Client: What surface does this nanobody cover on its target, a type II toxin-antitoxin system RelE/ParE family toxin from Bacteroidota?

The target sequence is: MEIIYKKRFLKDLKSIPAKAQLAIKSVLDSLRNSDSLETANVDYLKMEGQRPGGNYYRIRIGQYRMGIEYVHPDLVVIMVAVRGGFYNAFPPK

The starting nanobody is: EVQLVESGGGVVQPGGSLRLSCAASGFIFSDEAMHWVRQAPGKGPEWVSSILFDDFLILYADSVKGRFTISRDNSKNTLYLQMNSLRPEDTALYYCARTADSDVVYVKNPAYFVYSSQGTLVTVSS

Folding the sequences together gives this model.
């Protein structure tokens, strides 16, 4: 898949410990090497409470959550945060 | 003022190596995704490589995978391209670039990049 990165996601990575950064990289590699989100073998879930036709998902990575927008075959990585802070900021309104 | 100044180009035989450098100023270098683009005579710009975050999230064009290595030194505000096993088809003017000011990091499409110099010429001749 083609992965598109928001600048916010890159900024979020700066505050994440190196071990967690490696886990996030492994997830990104799995996504890039797969044909779809469904075949990437990642712990994804479509976000509740979004408007009809919304395409926001979260991927669980240990204590972290990665927020994405996915319309096959395009995947946008929007943000990453620890679980407690993630659900305050994602999905976007 | 944003400046990107490339150096390290030259004439080299096939199979040879060169290391390109790109000195950056006028912006926070460590915050930016950085790119290498090349333009062969009579052709359009071709994306070569990108480095999005420190030493990780690195991408290469298929034509250079295994031969070229992108890297950066944030303490020196410098981007590098190590070019090994050079071929005549690598002959081009090489540019470094940053992503245009937007919310999204674009890769593989040189139309979304920002340049500030004329690049450095690499000639690979048999």
């Amino acid at each position: 898949m083609e992965i598109i990165y928001k600048k916010r996601f890159l900024k979020d990575l700066k505050s994440i410990p190196a071990k967690a950064q490696l886990a996030i990289k492994s997830v990104l590699d799995s996504l890039r090497n797969s044909d779809s989100l469904e075949t990437a073998n990642v712990d994804y879930l479509k976000m509740e409470g979004q408007r009809p036709g919304g395409n926001y998902y979260r991927i669980r990575i240990g204590q972290y959550r990665m927020g994405i927008e996915y319309v096959h075959p395009d995947l946008v990585v929007i943000m990453v945060a620890v679980r407690g802070g993630f659900y305050n900021a994602f999905p976007p309104k | 003022e944003v400046q990107l100044v490339e150096s390290g180009g030259g004439v080299v035989q096939p199979g040879g190596s060169l290391r390109l450098s790109c000195a950056a100023s006028g912006f926070i270098f460590s915050d930016e995704a950085m790119h290498w683009v090349r333009q062969a005579p009579g052709k359009g710009p071709e994306w070569v490589s990108s480095i999005l975050f420190d030493d990780f999230l690195i991408l290469y064009a298929d034509s250079v995978k295994g031969r070229f290595t992108i890297s950066r030194d944030n303490s020196k505000n410098t981007l590098y391209l190590q070019m090994n096993s050079l071929r005549p088809e690598d002959t081009a003017l090489y540019y470094c670039a940053r992503t245009a000011d937007s919310d999204v990091v674009y890769v593989k499409n040189p139309a979304y990049f920002v340049y500030s110099s004329q690049g450095t010429l690499v000639t690979v001749s048999s």

Consultant: It covers a strand near the N-terminus and neighbouring helices, where hydrophobic side chains lie among lysines. Binder Val105 and Asp103 form backbone hydrogen bonds with target Tyr5 and Lys7, while binder Asp31, Glu32 and Lys108 form salt bridges with target Lys14, Lys7 and Glu2, respectively. All structures and outcomes here are in silico predictions, with binding judged by a model's score rather than measured. Numbering is sequential along each chain, not an antibody scheme. Swaps are in the binder, and each variant is compared with the reference, the best design so far.

Client: How do p.Leu52Phe and p.Ala100Glu fare together?

Consultant: The variant underperforms the starting design in silico. Phe52 keeps leucine's contact with target Tyr5 and also reaches target Leu10, while position 100 only grazes target Lys7 either way. The added contact doesn't explain the decline, and neither swap can be singled out.

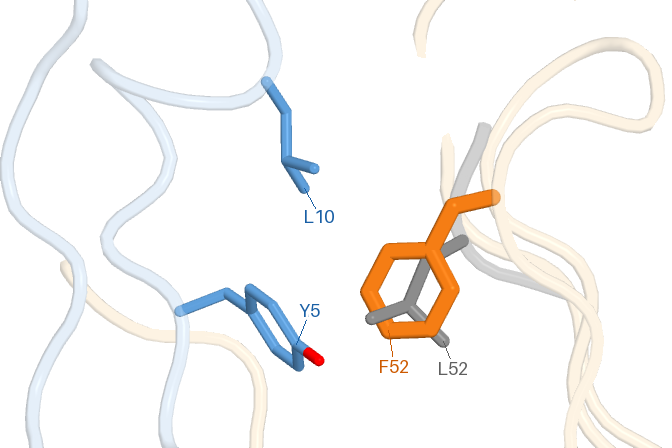
The p.Leu52Phe swap beside target Tyr5 and Leu10, with the old side chain gray, the new one orange and target residues blue. Dashes in these pictures mark polar contacts in a single prediction; the discussion ignores those that don't recur across predictions.

Client: What about p.Asp103Gly?

Consultant: It is predicted to be tolerated, and the reference stays. Glycine gives up aspartate's packing against target Lys6 but keeps the backbone hydrogen bond to target Lys7, which needs no side chain.

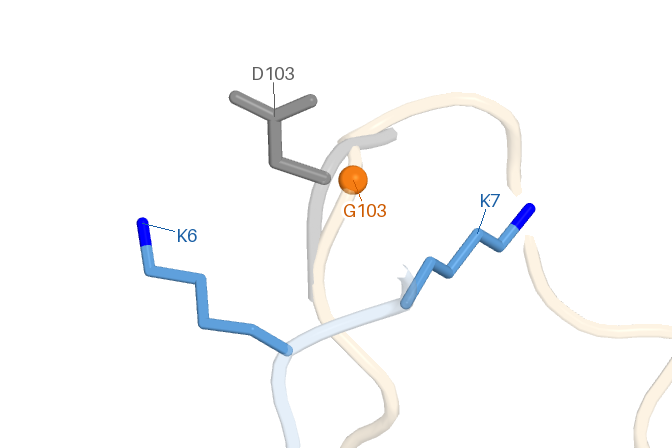
The p.Asp103Gly swap beside target Lys6 and Lys7.

Client: And p.Ala100Pro?

Consultant: That is predicted to be harmless, though it isn't adopted. Alanine and proline both merely brush target Lys7, so there seems little to gain or lose.

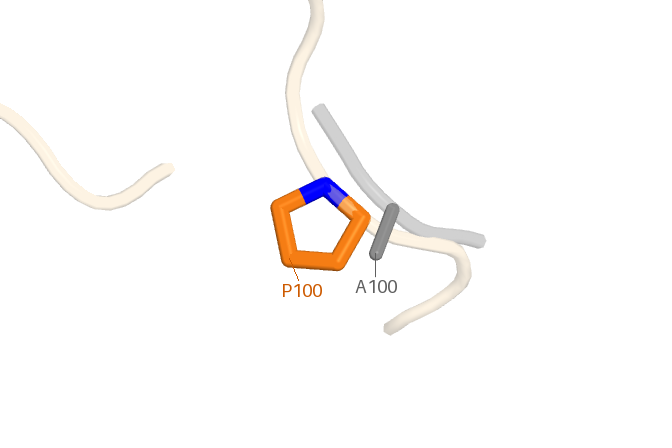
The p.Ala100Pro swap, with no target residue near enough to draw.

Client: What does p.Val104Tyr do?

Consultant: It outperforms the reference in silico and is carried forward. Valine rests against target Lys6 alone, whereas tyrosine spans target Ile4, Lys6 and Val76. Its broad ring probably covers more nonpolar surface on these strands. Binder Leu59 and Tyr106 also gain contact with target Arg32 and Ile4, respectively.

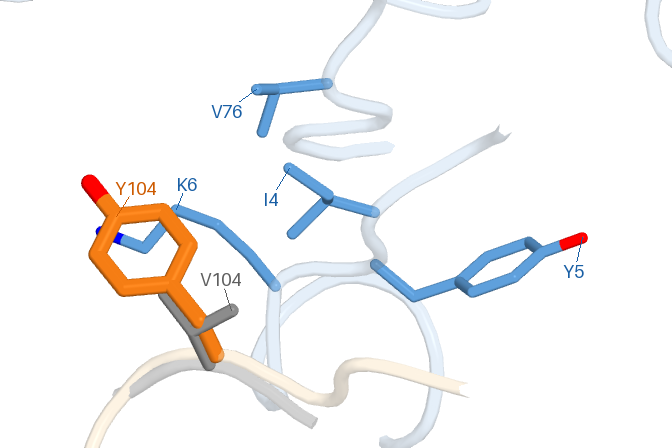
The p.Val104Tyr swap among target Ile4, Tyr5, Lys6 and Val76.

Client: How about p.Phe53Ile?

Consultant: This variant is superior by the score and becomes the reference. Phenylalanine lies against target Leu13 and Lys14; isoleucine meets target Leu10 and Lys14, and binder Val105 now reaches that Leu10 too. A compact, branched side chain may fit this helix more closely.

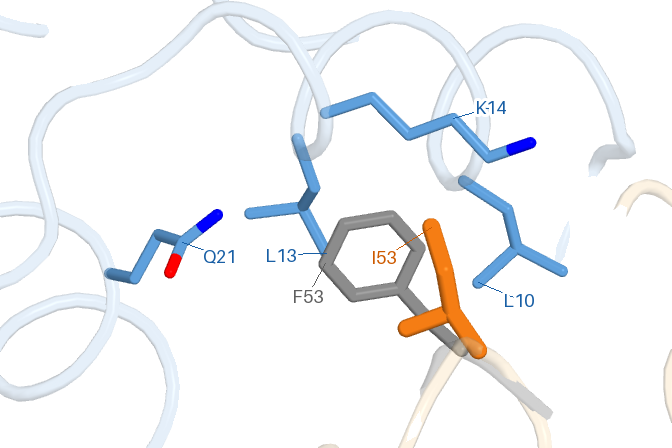
The p.Phe53Ile swap with target Leu10, Leu13, Lys14 and Gln21.

Client: Suppose p.Ser102Asp comes with p.Tyr104Val?

Consultant: The pair is predicted to be severely damaging. Position 102 hardly meets target Lys7 before or after, but valine at 104 loses target Val76, and binder Val105 loses target Leu10. The missing ring is a plausible cause, although this variant cannot separate the swaps.

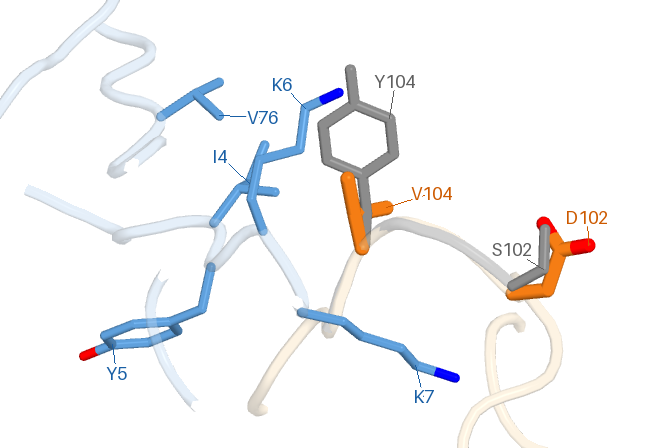
The p.Tyr104Val and p.Ser102Asp swaps with target Ile4, Tyr5, Lys6, Lys7 and Val76.

Client: What of p.Ser30Arg with p.Leu52Gly?

Consultant: They underperform badly in silico. Arg30 loses serine's backbone hydrogen bond to target Lys14, and Gly52 abandons target Tyr5 and Leu10, both of which leucine touches in this reference. Glycine probably leaves a hydrophobic gap, but either swap could contribute.

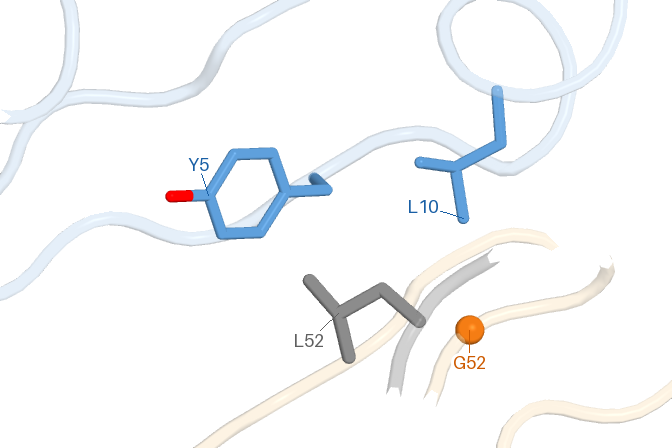
The p.Leu52Gly swap beside target Tyr5 and Leu10.

Client: And p.Phe56Leu with p.Lys108Gly?

Consultant: Together they are predicted to be advantageous, and both enter the reference. Leu56 keeps phenylalanine's contacts with target Leu13, Gln21 and Lys25, and binder Ile53 gains target Leu13. Gly108 loses lysine's packing and salt bridge with target Glu2, so that bridge appears dispensable. Leucine may suit the helices better, but the credit belongs to the pair.

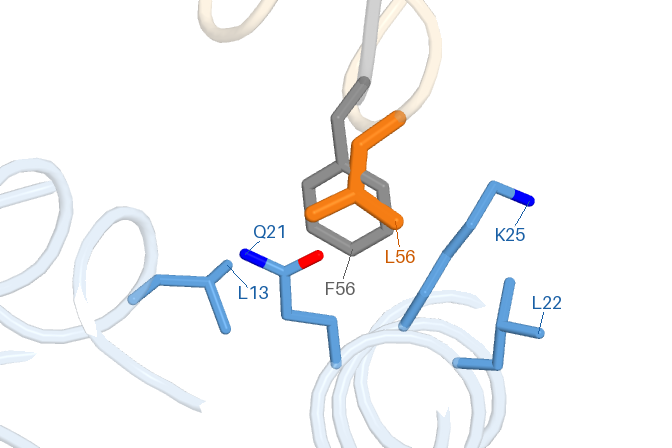
The p.Phe56Leu swap among target Leu13, Gln21, Leu22 and Lys25.

Client: What happens with p.Leu52Ser and p.Tyr106Met?

Consultant: The variant is far inferior by the score. Ser52 keeps target Leu10 but loses target Tyr5, and neighbouring binder Ile53 loses target Leu10, Leu13 and Lys14. Met106 touches target Ile4 as tyrosine does, so the contacts point toward position 52 without proving it responsible.

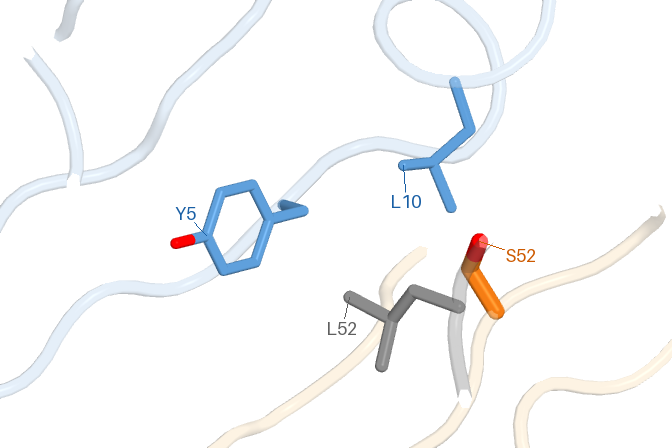
The p.Leu52Ser swap beside target Tyr5 and Leu10.

Client: And p.Leu52Ser alone?

Consultant: It is predicted to be very harmful by itself. The same contacts vanish at binder positions 52 and 53, and a new salt bridge from binder Asp54 to target Lys14 doesn't compensate. Leucine seems both to span the target's strand and helix and to hold its own neighbour in place.

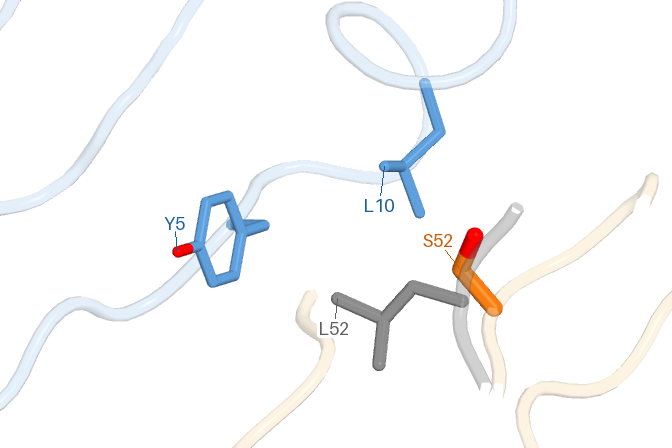
Target Tyr5 and Leu10 around the p.Leu52Ser swap.

Client: How does p.Val107Asn fare?

Consultant: It underperforms by a wide margin in silico. Valine sits against target Tyr5, while asparagine only skims target Glu2, Ile3 and Tyr5. A polar amide is probably a poor substitute for a hydrophobic side chain beside that ring.

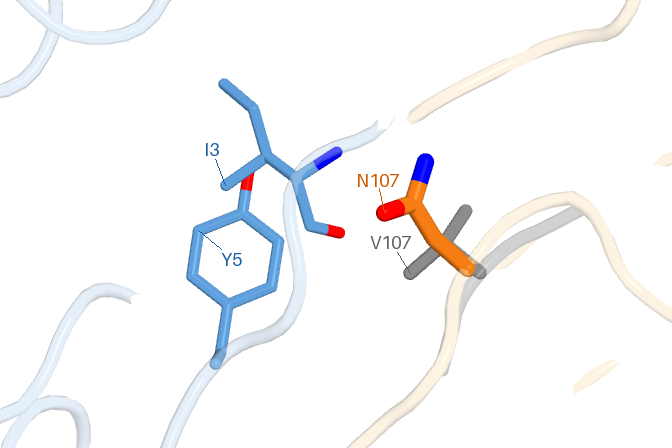
The p.Val107Asn swap beside target Ile3 and Tyr5.

Client: What about p.Ser102Asp on its own?

Consultant: It is level with the reference by the score and isn't kept. Neither residue does more than graze target Lys7, so the added negative charge finds no firm partner. This suggests that losing Tyr104 matters more in the earlier pair, though the reference differs.

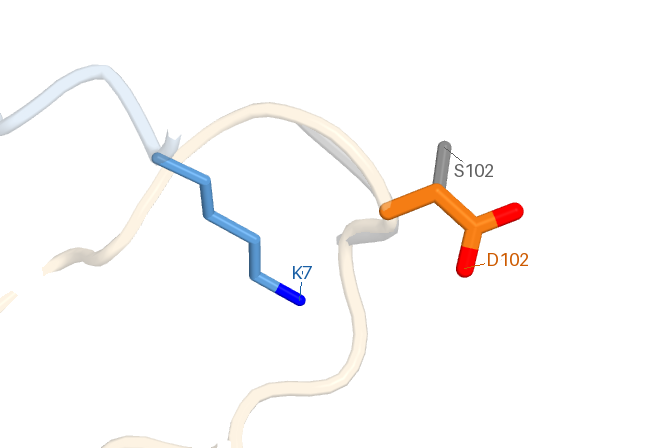
The p.Ser102Asp swap near target Lys7.

Client: And p.Ser30Pro?

Consultant: Proline is predicted to be tolerated, leaving the reference unchanged. In this design Ser30 has only glancing contact with target Lys14, as does Pro30, which fits a position on the rim.

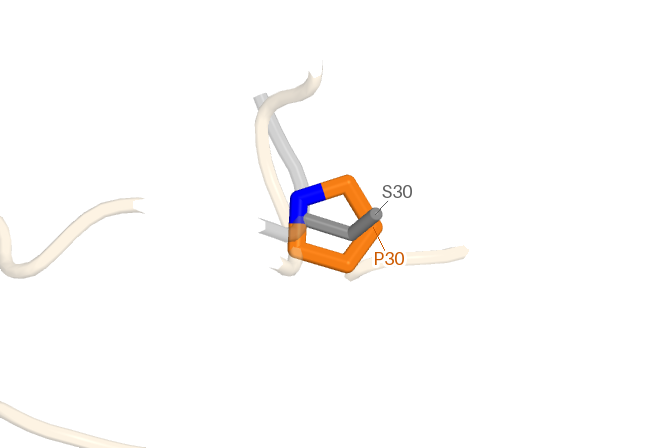
The p.Ser30Pro swap, with no target residue close enough to show.

Client: What comes of p.Leu56Lys with p.Leu57Ile?

Consultant: The combination is predicted to be highly damaging. Lys56 retains target Gln21 but loses target Leu13 and Lys25, while Ile57 retains target Leu13 but loses target Leu28. Positive charge near that lysine and altered branching at 57 could each spoil the fit to the helices.

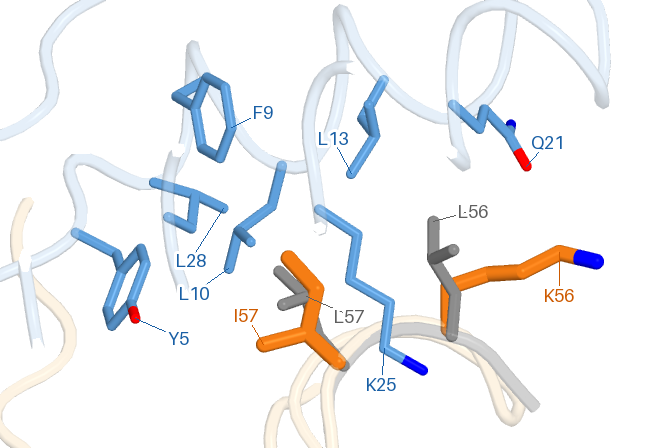
The p.Leu57Ile and p.Leu56Lys swaps with target Tyr5, Phe9, Leu10, Leu13, Gln21, Lys25 and Leu28.

Client: How about p.Leu52Thr?

Consultant: By the score, it is greatly inferior. Like serine, threonine keeps target Leu10 and loses target Tyr5, and binder Ile53 comes away from target Leu13 and Lys14. It is probably too short and polar to stand in for leucine.

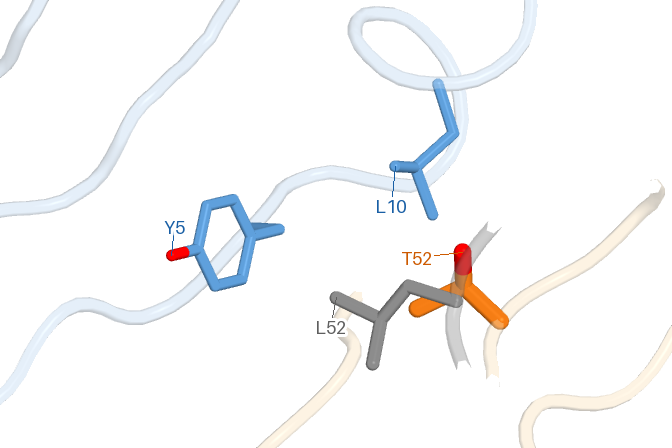
The p.Leu52Thr swap beside target Tyr5 and Leu10.

Client: What do p.Leu56Arg and p.Tyr104Glu do together?

Consultant: They underperform heavily in silico. Arg56, like lysine, loses target Leu13 and Lys25. Glu104 forms a salt bridge with target Lys6 but no longer reaches target Val76. Neither swap is isolated, yet charge pairing apparently fails to repay the lost packing.

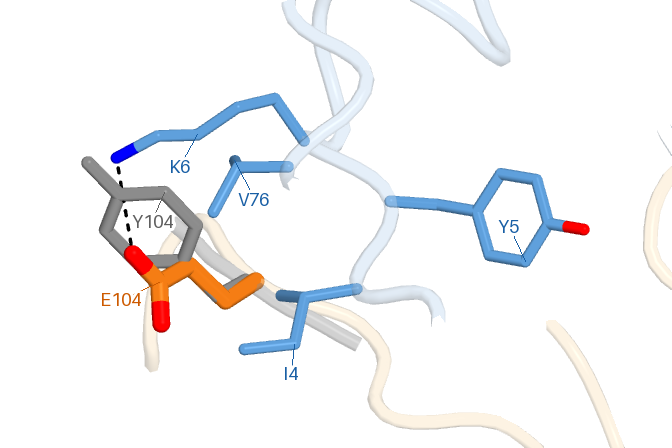
The p.Tyr104Glu swap among target Ile4, Tyr5, Lys6 and Val76.

Client: And p.Tyr106Phe?

Consultant: That swap is predicted to be harmful. Both rings lie against target Ile4, so the direct contact doesn't explain why removing the hydroxyl matters. Elsewhere, binder Leu57 trades target Leu13 for Tyr5, and a backbone hydrogen bond to target Lys7 passes from binder Asp101 to Ser102.

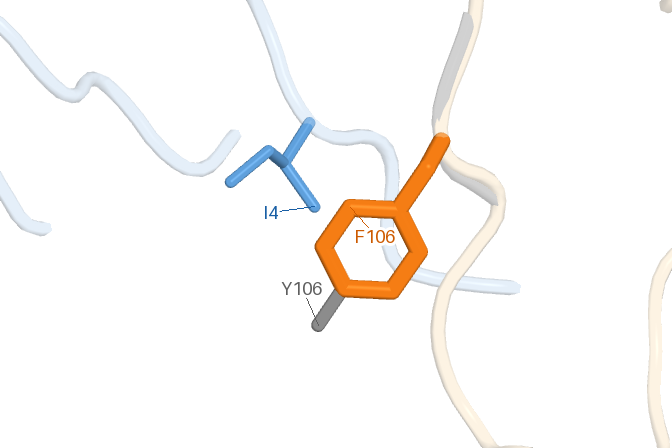
The p.Tyr106Phe swap beside target Ile4.

Client: What about p.Tyr104Val alone?

Consultant: It is inferior by the score. Valine keeps target Ile4 and Lys6 but loses target Val76, and a new salt bridge from binder Asp103 to target Lys6 doesn't make up the difference. This supports the inference that tyrosine's reach matters.

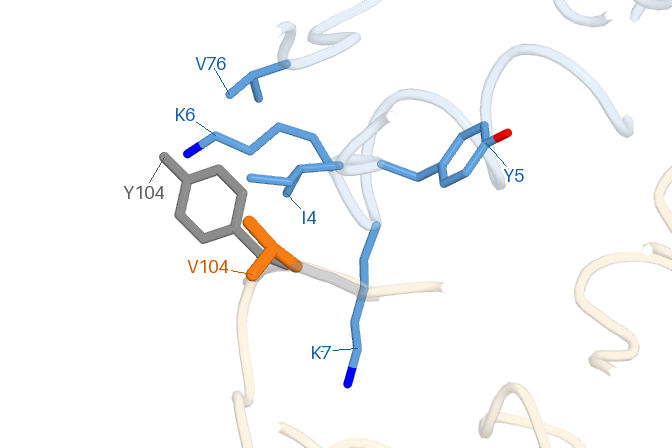
The p.Tyr104Val swap with target Ile4, Tyr5, Lys6, Lys7 and Val76.

Client: Which design is best overall?

Consultant: The one carrying p.Phe53Ile, p.Phe56Leu, p.Val104Tyr and p.Lys108Gly. It far outperforms the starting design in silico, and its interface is predicted with confidence.

Its sequence is: EVQLVESGGGVVQPGGSLRLSCAASGFIFSDEAMHWVRQAPGKGPEWVSSILIDDLLILYADSVKGRFTISRDNSKNTLYLQMNSLRPEDTALYYCARTADSDYVYVGNPAYFVYSSQGTLVTVSS

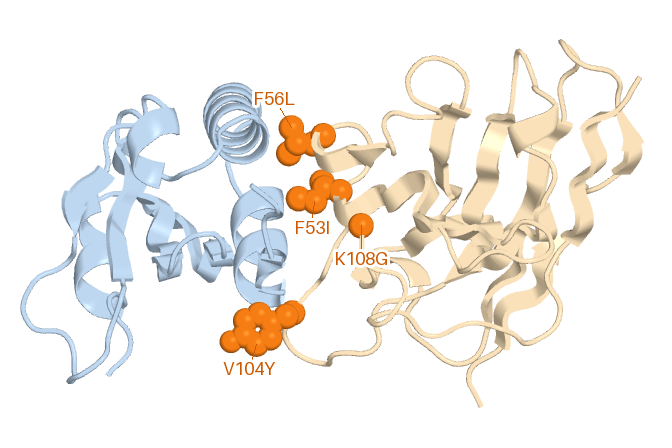
The whole final complex, with the target pale blue, the binder pale orange and side chains that differ from the start as orange spheres.

Client: So what does this target want from a binder?

Consultant: The predictions favor well-fitted hydrophobic side chains, despite all the target's lysines. Around target Tyr5 and Leu10, that means binder Leu52, Val105 and Val107. Along the helices, they favor aliphatic Ile53, Leu56 and Leu57 around target Leu13. On the strands, they favor Tyr104, large enough to reach target Val76, and tyrosine over phenylalanine at 106, against target Ile4.

The modelled interface also retains the backbone hydrogen bonds from binder positions 103 and 105, and the salt bridge from binder Glu32 to target Lys7, though no variant tests their removal. Binder positions 30, 100, 102 and 103 tolerate the single swaps tried, and the salt bridge from 108 appears expendable.

The predictions argue against small or polar residues at 52, asparagine at 107 and shrinking the side chain at 104. Positive charge at 56 and phenylalanine at 52 also look unfavorable, although that evidence comes only from paired swaps. Above all, they favor preserving nonpolar packing over trading it for a new salt bridge.